Engineer: What surface does this nanobody cover on its target, the LpdD-like chaperone-like domain-containing protein from Bacillota? These are the sequences.

Target: MNSIRERVGTGKYVVEGFAIWCGEALNITIGGGEKYHIGAVGIAIPSSLKGENKRSATTSVLCIQEHKEDEYARYAAKHLATALDCVVTVSIGIHIDDVSKEDIEVLSNNFKEIIDKFEKSLSSRTKSKSSLSYF

Starting binder: EVQLLESGGGLVQPGGSLRLSCAASGRISFYYSRAWFRQAPGKERELVSEIGIGGTINYADSVKGRFTISRDNSKNTLYLQMNSLKPEDTAVYYCNAGLSLGGERYDYWGQGTLVTVSS

In silico complex, binder last:
Amino acid sequence: MNSIRERVGTGKYVVEGFAIWCGEALNITIGGGEKYHIGAVGIAIPSSLKGENKRSATTSVLCIQEHKEDEYARYAAKHLATALDCVVTVSIGIHIDDVSKEDIEVLSNNFKEIIDKFEKSLSSRTKSKSSLSYF
Amino acid sequence: EVQLLESGGGLVQPGGSLRLSCAASGRISFYYSRAWFRQAPGKERELVSEIGIGGTINYADSVKGRFTISRDNSKNTLYLQMNSLKPEDTAVYYCNAGLSLGGERYDYWGQGTLVTVSS
């Protein structure tokens, strides 16, 4: 299976992930902070709304931990499924003990940056599909 | 530091409409949840509507179908469109921004704007 790794930040502010193409769909694992874990899992399925020129995505999220990364998982899955026009699953866990407001802001900015990096790198991989020219 | 300022409250007859606005000063990014709460005299503060960072929108049962929450990230502004207002909607309405991860939560609150629904 084809895979891509991305990493943003350092030390306790690291956010890193591993994306695997499963056929035309994506599985993505994102970890960050001091202790990696799985706090939430999200899935997004792209769709087009009638009468609109842009894609959207139907999402579902399961929260695995009492402290919720569910909205982060929802964001990542929805954003990437919309941008890449494919099914995306994301598992995510980001943890710092006794996290401060400033820590959350840095981690969240790094989280957004890694999603933007995945969008770019995974878009490059989807461009390798060619139309059939045997006609 | 995030500071929130509500506007758009006032006196309106039953069946009328109001649009509340909440301007934010300071940095508010996508990773802040946004919400409206209200507190009627003699009652506890209650959630009216919220938008999560992933775009999940929730409404209290008492306002579903009548109220619409929205946000404009380019203007750092949260809105609440309130239609078909009832006397029981009379309350002080508060804007909220929440930042949370890993078991910690930081909330920012506005000063509130009064909505009175009476004939």
């Amino acid at each position: 299976m084809n895979s891509i790794r991305e990493r943003v930040g350092t030390g306790k502010y690291v956010v890193e992930g591993f994306a695997i193409w499963c056929g035309e769909a994506l599985n993505i694992t994102i970890g960050g902070g001091e202790k990696y874990h799985i706090g939430a899992v999200g899935i997004a399925i792209p769709s087009s709304l009638k009468g609109e020129n842009k894609r959207s995505a139907t999402t579902s999220v399961l929260c695995i931990q009492e402290h919720k990364e569910d909205e982060y998982a929802r964001y990542a899955a929805k954003h990437l499924a919309t941008a890449l026009d494919c099914v995306v699953t994301v598992s995510i866990g980001i943890h710092i003990d006794d996290v401060s407001k400033e820590d959350i802001e840095v981690l969240s900015n790094n989280f957004k940056e890694i999603i933007d990096k995945f969008e770019k790198s995974l878009s490059s991989r989807t461009k390798s599909k060619s139309s059939l020219s045997y006609f | 530091e995030v500071q929130l300022l509500e506007s758009g409250g006032g006196l309106v007859q039953p069946g009328g409409s109001l649009r509340l606005s909440c301007a934010a000063s300071g940095r508010i990014s996508f990773y802040y949840s946004r919400a409206w709460f209200r507190q009627a005299p003699g009652k506890e503060r209650e959630l009216v509507s919220e938008i999560g960072i992933g775009g999940t929108i929730n409404y209290a049962d008492s306002v579903k179908g009548r109220f619409t929450i929205s946000r404009d990230n380019s203007k750092n502004t949260l809105y609440l469109q309130m239609n078909s207002l009832k006397p029981e909607d009379t309350a002080v309405y508060y804007c909220n921004a929440g930042l949370s991860l890993g078991g910690e939560r930081y909330d920012y609150w506005g000063q509130g704007t009064l909505v009175t629904v009476s004939s």

Analyst: It covers two helical stretches, with a neighboring strand and loop. One stretch presents the target's Glu71, Tyr72, Arg74 and Tyr75, and the other runs from Lys101 to Lys112, mixing greasy and charged side chains. Every structure and change in binding here is a prediction, with no measurement behind it.

Engineer: Each variant is compared with the reference, the best design so far. What about binder leucine 99 to isoleucine and serine 100 to alanine? Leu99 touches target Lys101, Ile104 and Glu105, while the serine grazes Tyr72 and Ile104.

Analyst: The pair is predicted to be neutral, so the reference stays. Ile99 loses target Lys101, while Ala100 meets Lys68 and hydrogen-bonds through its backbone to Tyr72. Gains and losses may cancel.

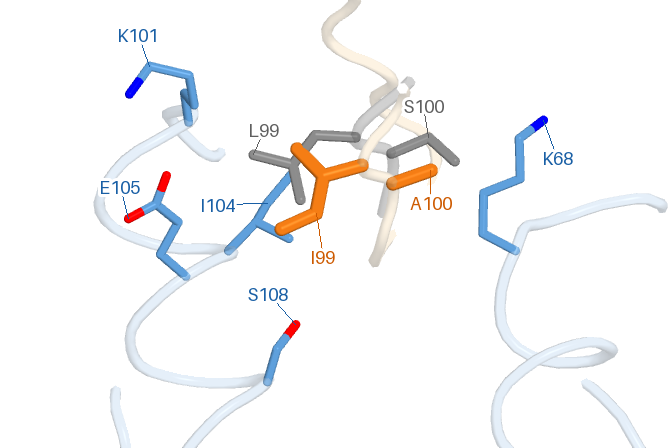
Leucine 99 to isoleucine and serine 100 to alanine, old side chains gray and new orange, with target Lys68, Lys101, Ile104 and Glu105 in blue. The close-ups each come from a single predicted structure, whose polar contacts are dashed; the text follows the consensus of the predictions, so the two can differ.

Engineer: And phenylalanine 30 to leucine with tyrosine 31 to tryptophan? Phe30 lies against target Tyr75, Phe111 and Lys112, and Tyr31 against Glu105, Ser108 and Asn109.

Analyst: These replacements are predicted to be tolerated, without gain. Leu30 has no lasting contact, but Trp31 takes over the phenylalanine's partners, so one aromatic ring may be standing in for another.

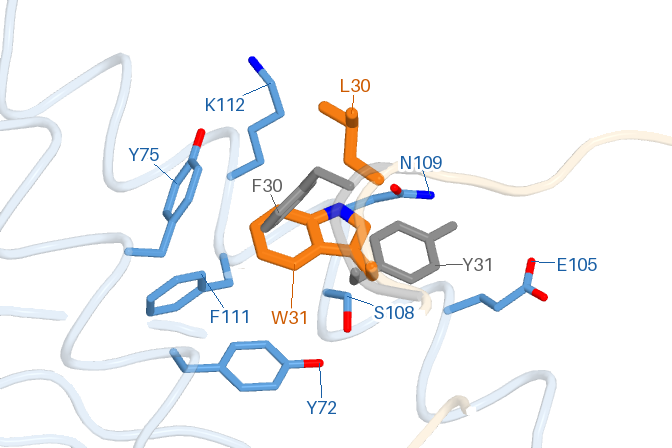
Phenylalanine 30 to leucine and tyrosine 31 to tryptophan, with target Tyr75, Phe111 and Lys112.

Engineer: What about binder serine 100 to lysine and tyrosine 106 to tryptophan? The serine makes only glancing contact. Tyr106 hydrogen-bonds to the target's Val99 backbone and touches its Ser100, Lys101 and Ile104.

Analyst: That is predicted to destabilize the complex. Trp106 keeps the packing but loses the hydrogen bond, and Lys100 sits against target Lys68. The missing bond or the adjacent positive charges could be responsible.

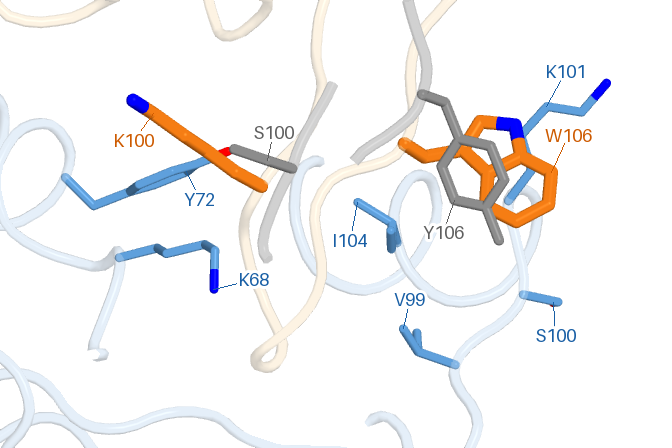
Serine 100 to lysine and tyrosine 106 to tryptophan, with target Lys68, Val99 and Lys101.

Engineer: How about tyrosine 31 to histidine and glycine 102 to serine? Tyr31 rests on the helix around target Ser108, and Gly102 has no stable partner.

Analyst: The variant is predicted to be neutral and is not kept. His31 touches only target Ser108, while Ser102 hydrogen-bonds to His95 and the backbones of Ile94 and Ile96. The new bonds may offset the reduced packing.

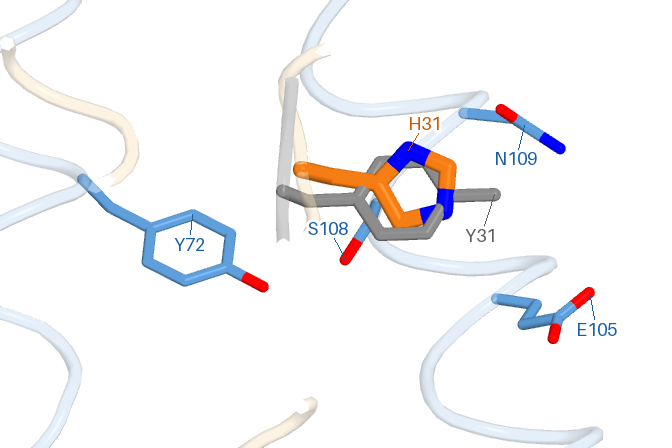
Tyrosine 31 to histidine, with target Glu105, Ser108 and Asn109.

Engineer: Then threonine 56 to serine with glutamate 104 to arginine? Thr56 hydrogen-bonds to target Glu71 and Arg74, and Glu104 touches target Val99.

Analyst: This is superior by the score and becomes the reference. Ser56 keeps the Glu71 bond and now simply rests against Arg74, while Arg104 still touches Val99. The charge reversal might suit nearby target Asp98, but the contacts show no clear cause.

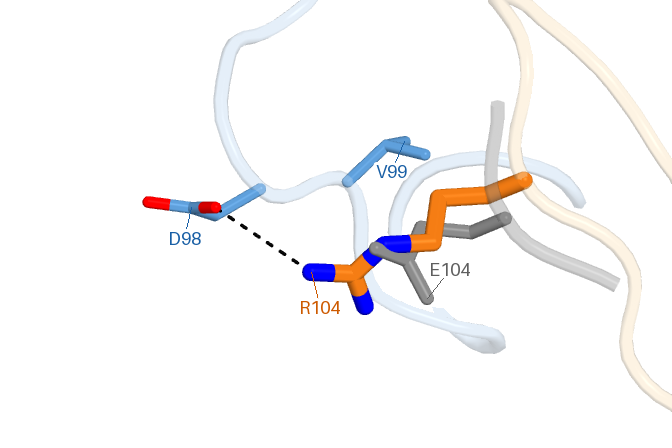
Glutamate 104 to arginine, with target Asp98 and Val99.

Engineer: What of phenylalanine 30 to tyrosine and glycine 54 to arginine? Phe30 sits by target Tyr75, Phe111 and Lys112, and the Gly54 backbone bonds to target Glu71.

Analyst: Together they are predicted to be severely damaging. The binder has no reliable placement, so there are no new contacts to interpret. A long side chain may not fit where glycine approaches the helix, though the tyrosine could also contribute.

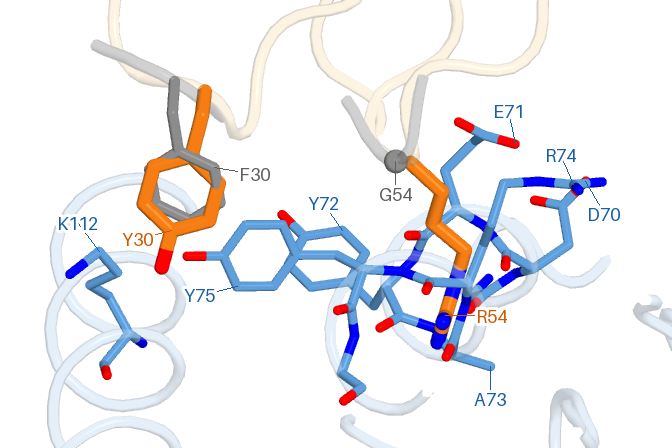
Phenylalanine 30 to tyrosine and glycine 54 to arginine, overlaid on the earlier design's pose, with target Glu71, Tyr75 and Lys112.

Engineer: And binder tyrosine 31 to proline, serine 100 to threonine and glycine 102 to serine? Tyr31 contacts target Glu105, Ser108 and Asn109, the old serine now meets Lys68, and Gly102 remains unpartnered.

Analyst: The combination is predicted to stabilize the complex, and all three carry forward. Pro31 touches target Ser108, Thr100 keeps Lys68, and Ser102 bonds to His95 and the Ile96 backbone. Its small hydroxyl plausibly suits that strand edge, but it brought no net gain alongside His31, so the accompanying replacements probably matter.

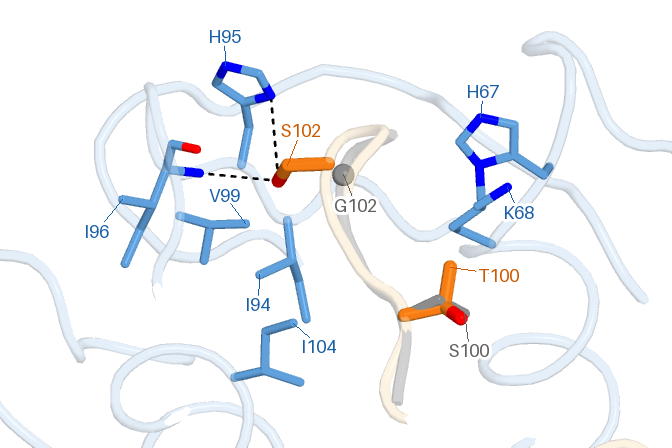
Serine 100 to threonine and glycine 102 to serine, with target Lys68, His95 and Ile96.

Engineer: What happens with phenylalanine 30 to leucine, glycine 54 to tryptophan and tyrosine 108 to glutamine? On the target, Phe30 touches Tyr75, Ser108, Phe111 and Lys112, Gly54 bonds to Glu71, and Tyr108 leans on Lys101.

Analyst: The result is far inferior by the score. Trp54 occupies much of the phenylalanine's old site, without the backbone bond to Glu71, while Leu30 and Gln108 disengage. Bulk at position 54 may displace the binder, although no single replacement can be blamed.

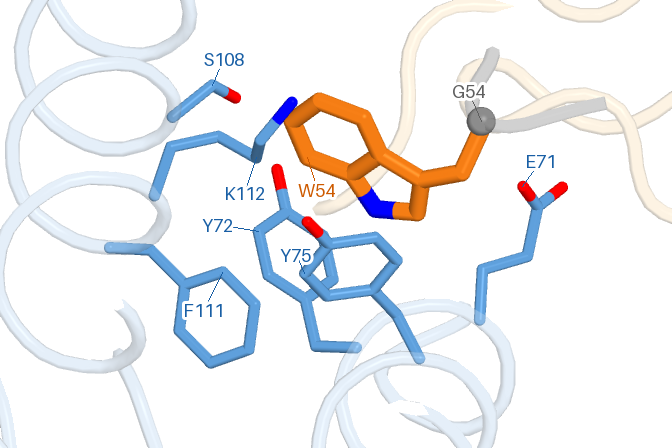
Glycine 54 to tryptophan, with the old binder overlaid on the new pose, beside target Glu71, Tyr75 and Phe111.

Engineer: How do tyrosine 32 to arginine and tyrosine 108 to asparagine fare? Tyr32 hydrogen-bonds to target Glu105, and Tyr108 contacts target Lys101.

Analyst: They are predicted to be strongly deleterious. Arg32 forms a salt bridge with Glu105, but Asn108 holds nothing, and binder Pro31 shifts from target Ser108 to Tyr75. An added charge pair apparently cannot make up for removing both rings.

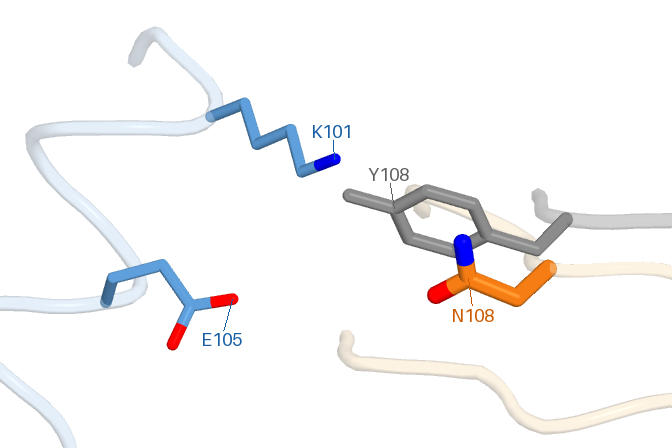
Tyrosine 108 to asparagine, with target Lys101 and Glu105.

Engineer: What about tyrosine 108 to valine alone, at that same contact with target Lys101?

Analyst: It is predicted to be tolerated, leaving the reference unchanged. Val108 makes no persistent contact, which suggests that the ring's packing against Lys101 is dispensable here.

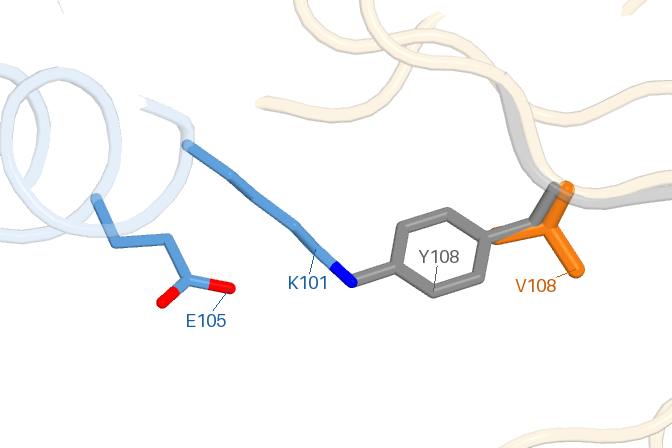
Tyrosine 108 to valine, with target Lys101 and Glu105.

Engineer: And tyrosine 32 to phenylalanine with isoleucine 53 to valine? Tyr32 bonds to target Glu105. Ile53 touches target Glu71 and Tyr72, and its backbone bonds to Glu71.

Analyst: This variant is inferior by the score. Phe32, lacking the hydroxyl, loses Glu105, while Val53 keeps its backbone bond but trades Tyr72 for Tyr75. Binder Ser102 also loses its bond to target His95. The cost may lie in either the lost bonds or the altered packing.

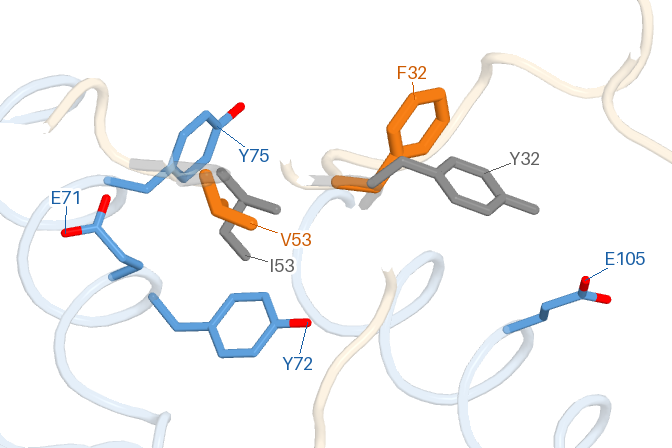
Tyrosine 32 to phenylalanine and isoleucine 53 to valine, with target Glu71, Tyr72, Tyr75 and Glu105.

Engineer: What about serine 56 to threonine and serine 102 to glycine, both starting residues? Ser56 contacts target Glu71 and Arg74, and Ser102 contacts target His95, Ile96 and Val99.

Analyst: The reversal is predicted to destabilize the complex. Thr56 regains the Arg74 bond, but Gly102 keeps only a backbone bond to Ile96, and binder Phe30 slides toward target Glu105 and Asn109. At least one serine seems useful, though this does not say which.

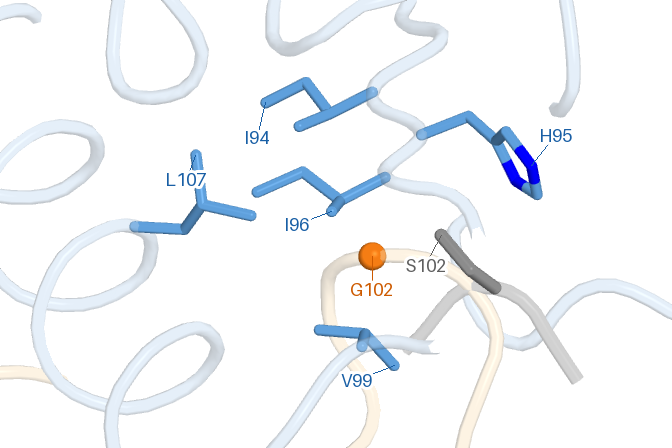
Serine 102 to glycine, with target His95, Ile96 and Val99.

Engineer: Then phenylalanine 30 to isoleucine and tyrosine 32 to glycine? Phe30 covers the patch around target Tyr75 and Phe111, and Tyr32 bonds to target Glu105.

Analyst: That pair is predicted to be highly damaging. Ile30 only brushes target Asn109, and Gly32 has no regular partner. Beyond the lost contacts, glycine may leave the binder's CDR1 loop too flexible.

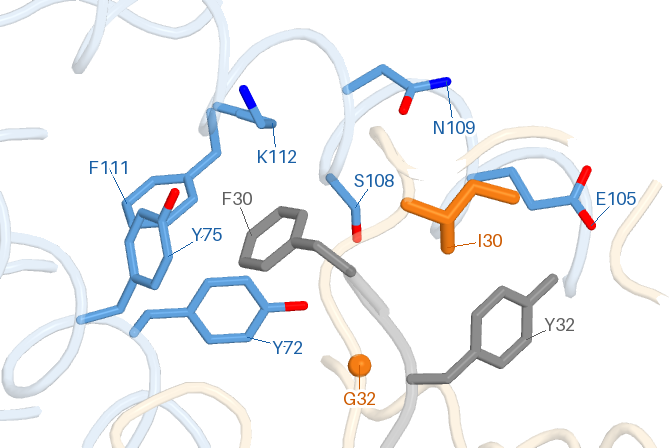
Phenylalanine 30 to isoleucine and tyrosine 32 to glycine, with target Tyr75, Glu105, Asn109 and Phe111.

Engineer: How about glycine 54 to glutamine, leucine 99 to aspartate and tyrosine 106 to tryptophan? Their target partners are Glu71 for Gly54, Ile104 and Glu105 for Leu99, and Val99 through Lys101 plus Ile104 for Tyr106.

Analyst: They are predicted to destabilize the complex greatly, and no dependable binding arrangement emerges. Aspartate would put a negative charge beside greasy Ile104 and acidic Glu105, a plausible penalty, but the other two positions also changed in earlier unfavorable variants.

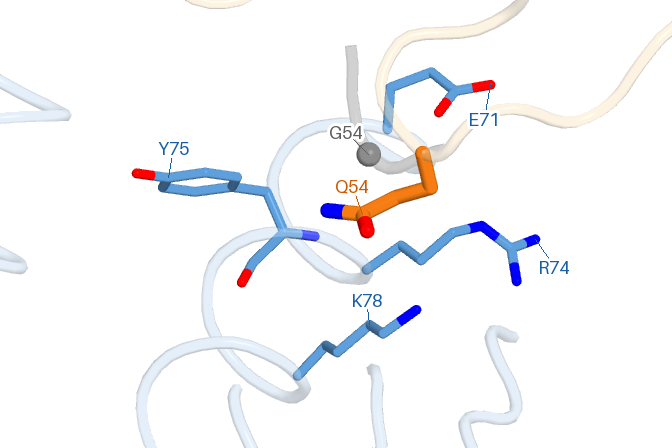
Glycine 54 to glutamine, with target Glu71, Arg74, Tyr75 and Lys78.

Engineer: And leucine 101 to glycine with tyrosine 108 to leucine? Leu101 nestles among target Tyr72, Ile94, Ile104 and Leu107, and Tyr108 touches target Lys101.

Analyst: The change is predicted to be neutral, so the reference holds. Gly101 merely skims target Val99 and Ile104, and Leu108 has no lasting contact. The contacts do not explain why losing so much packing costs so little.

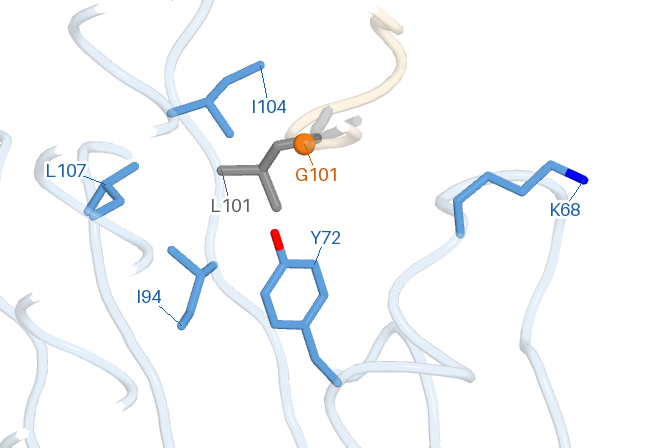
Leucine 101 to glycine, with target Tyr72, Ile94, Ile104 and Leu107.

Engineer: What does phenylalanine 30 to leucine do by itself? The ring still touches target Tyr75, Ser108, Phe111 and Lys112.

Analyst: It is predicted to be beneficial and enters the reference. Leu30 lies against target Glu105 and Asn109. Binder Arg27 gains a salt bridge to Glu105 as Tyr32 loses its bond there, and binder Ile53 reaches target Tyr75. The gain may come from this rearrangement. Both earlier Leu30 variants also put a tryptophan on the Tyr75 patch and left the leucine without a partner, so context seems important.

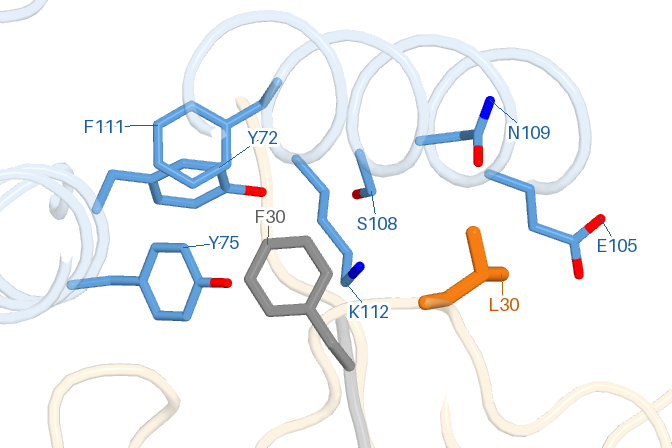
Phenylalanine 30 to leucine, with target Tyr75, Glu105, Asn109 and Phe111.

Engineer: What about serine 102 to phenylalanine and tyrosine 108 to asparagine? Ser102 bonds to target His95 and Ile96, while Tyr108 touches target Lys101 and now bonds to Glu105.

Analyst: By the score, this is far inferior. Phe102 spreads over target Ile94, His95, Val99, Ile104 and Leu107, and Asn108 hardly reaches Lys101. Both positions lose their hydrogen bonds, and extra greasy contact apparently does not compensate.

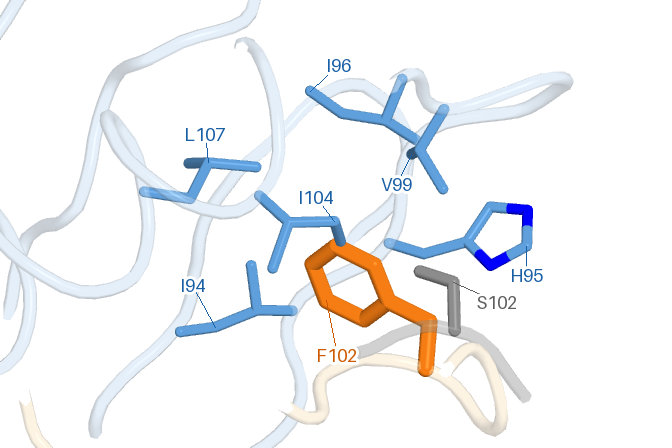
Serine 102 to phenylalanine, with target Ile94, His95, Ile96 and Val99.

Engineer: And leucine 99 to isoleucine with threonine 100 to alanine? Leu99 touches target Ile104 and Glu105, and the Thr100 backbone bonds to target Tyr72.

Analyst: The pair is predicted to be deleterious. Those contacts survive and Ile99 adds target Ser108, but binder Tyr106 loses its bond to the target's Val99 backbone. Other bonds form, so the cause is uncertain. The same residues were neutral in the starting design, suggesting that the CDR3 loop now sits differently.

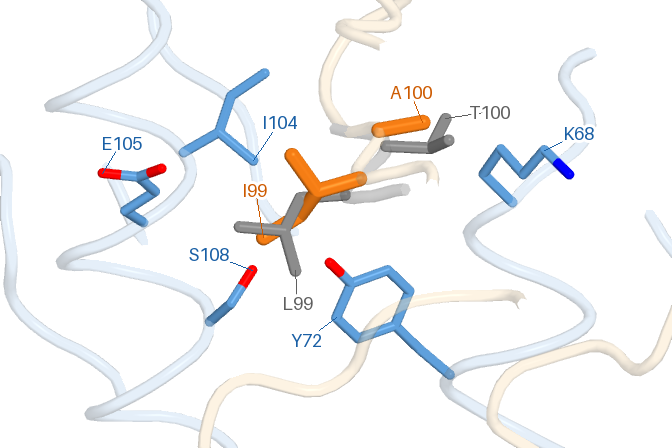
Leucine 99 to isoleucine and threonine 100 to alanine, with target Tyr72, Ile104, Glu105 and Ser108.

Engineer: Which design is best overall?

Analyst: The reference carrying Leu30, Pro31, Ser56, Thr100, Ser102 and Arg104, numbered along the chain as throughout, not by an antibody scheme. It is far superior to the start by the score, with a confidently predicted interface.

Final binder: EVQLLESGGGLVQPGGSLRLSCAASGRISLPYSRAWFRQAPGKERELVSEIGIGGSINYADSVKGRFTISRDNSKNTLYLQMNSLKPEDTAVYYCNAGLTLSGRRYDYWGQGTLVTVSS

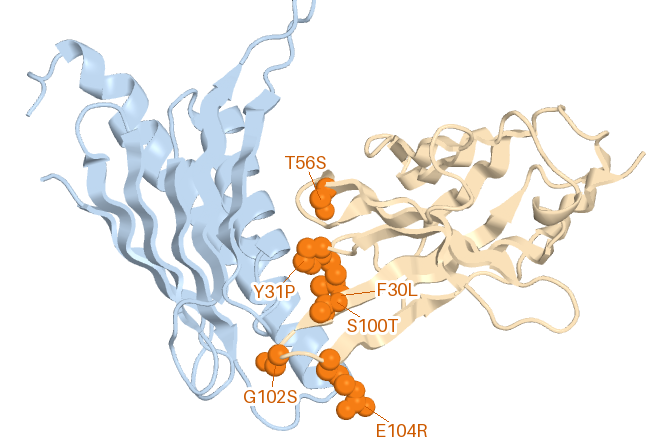
The final complex, target pale blue and binder pale orange, with side chains that differ from the start as orange spheres.

Engineer: So what does this target want from a binder?

Analyst: The predictions favor a compact CDR2 loop around target Glu71, with backbone bonds from Ile53 and Gly54 and a small hydroxyl at 56. They favor another small hydroxyl at binder 102, facing target His95 and Ile96. Along the target's Lys101 to Asn109 stretch, they favor leucines at binder 30 and 99, Pro31, Arg27 paired with Glu105, and Tyr106, which also bonds to the target's Val99 backbone.

They disfavor variants with bulk at binder 54 or 102, aspartate at 99, tryptophan at 106, an amide at 108 or a replacement of Tyr32, although each of these comes only with other changes. More contact alone does not reliably improve predicted binding.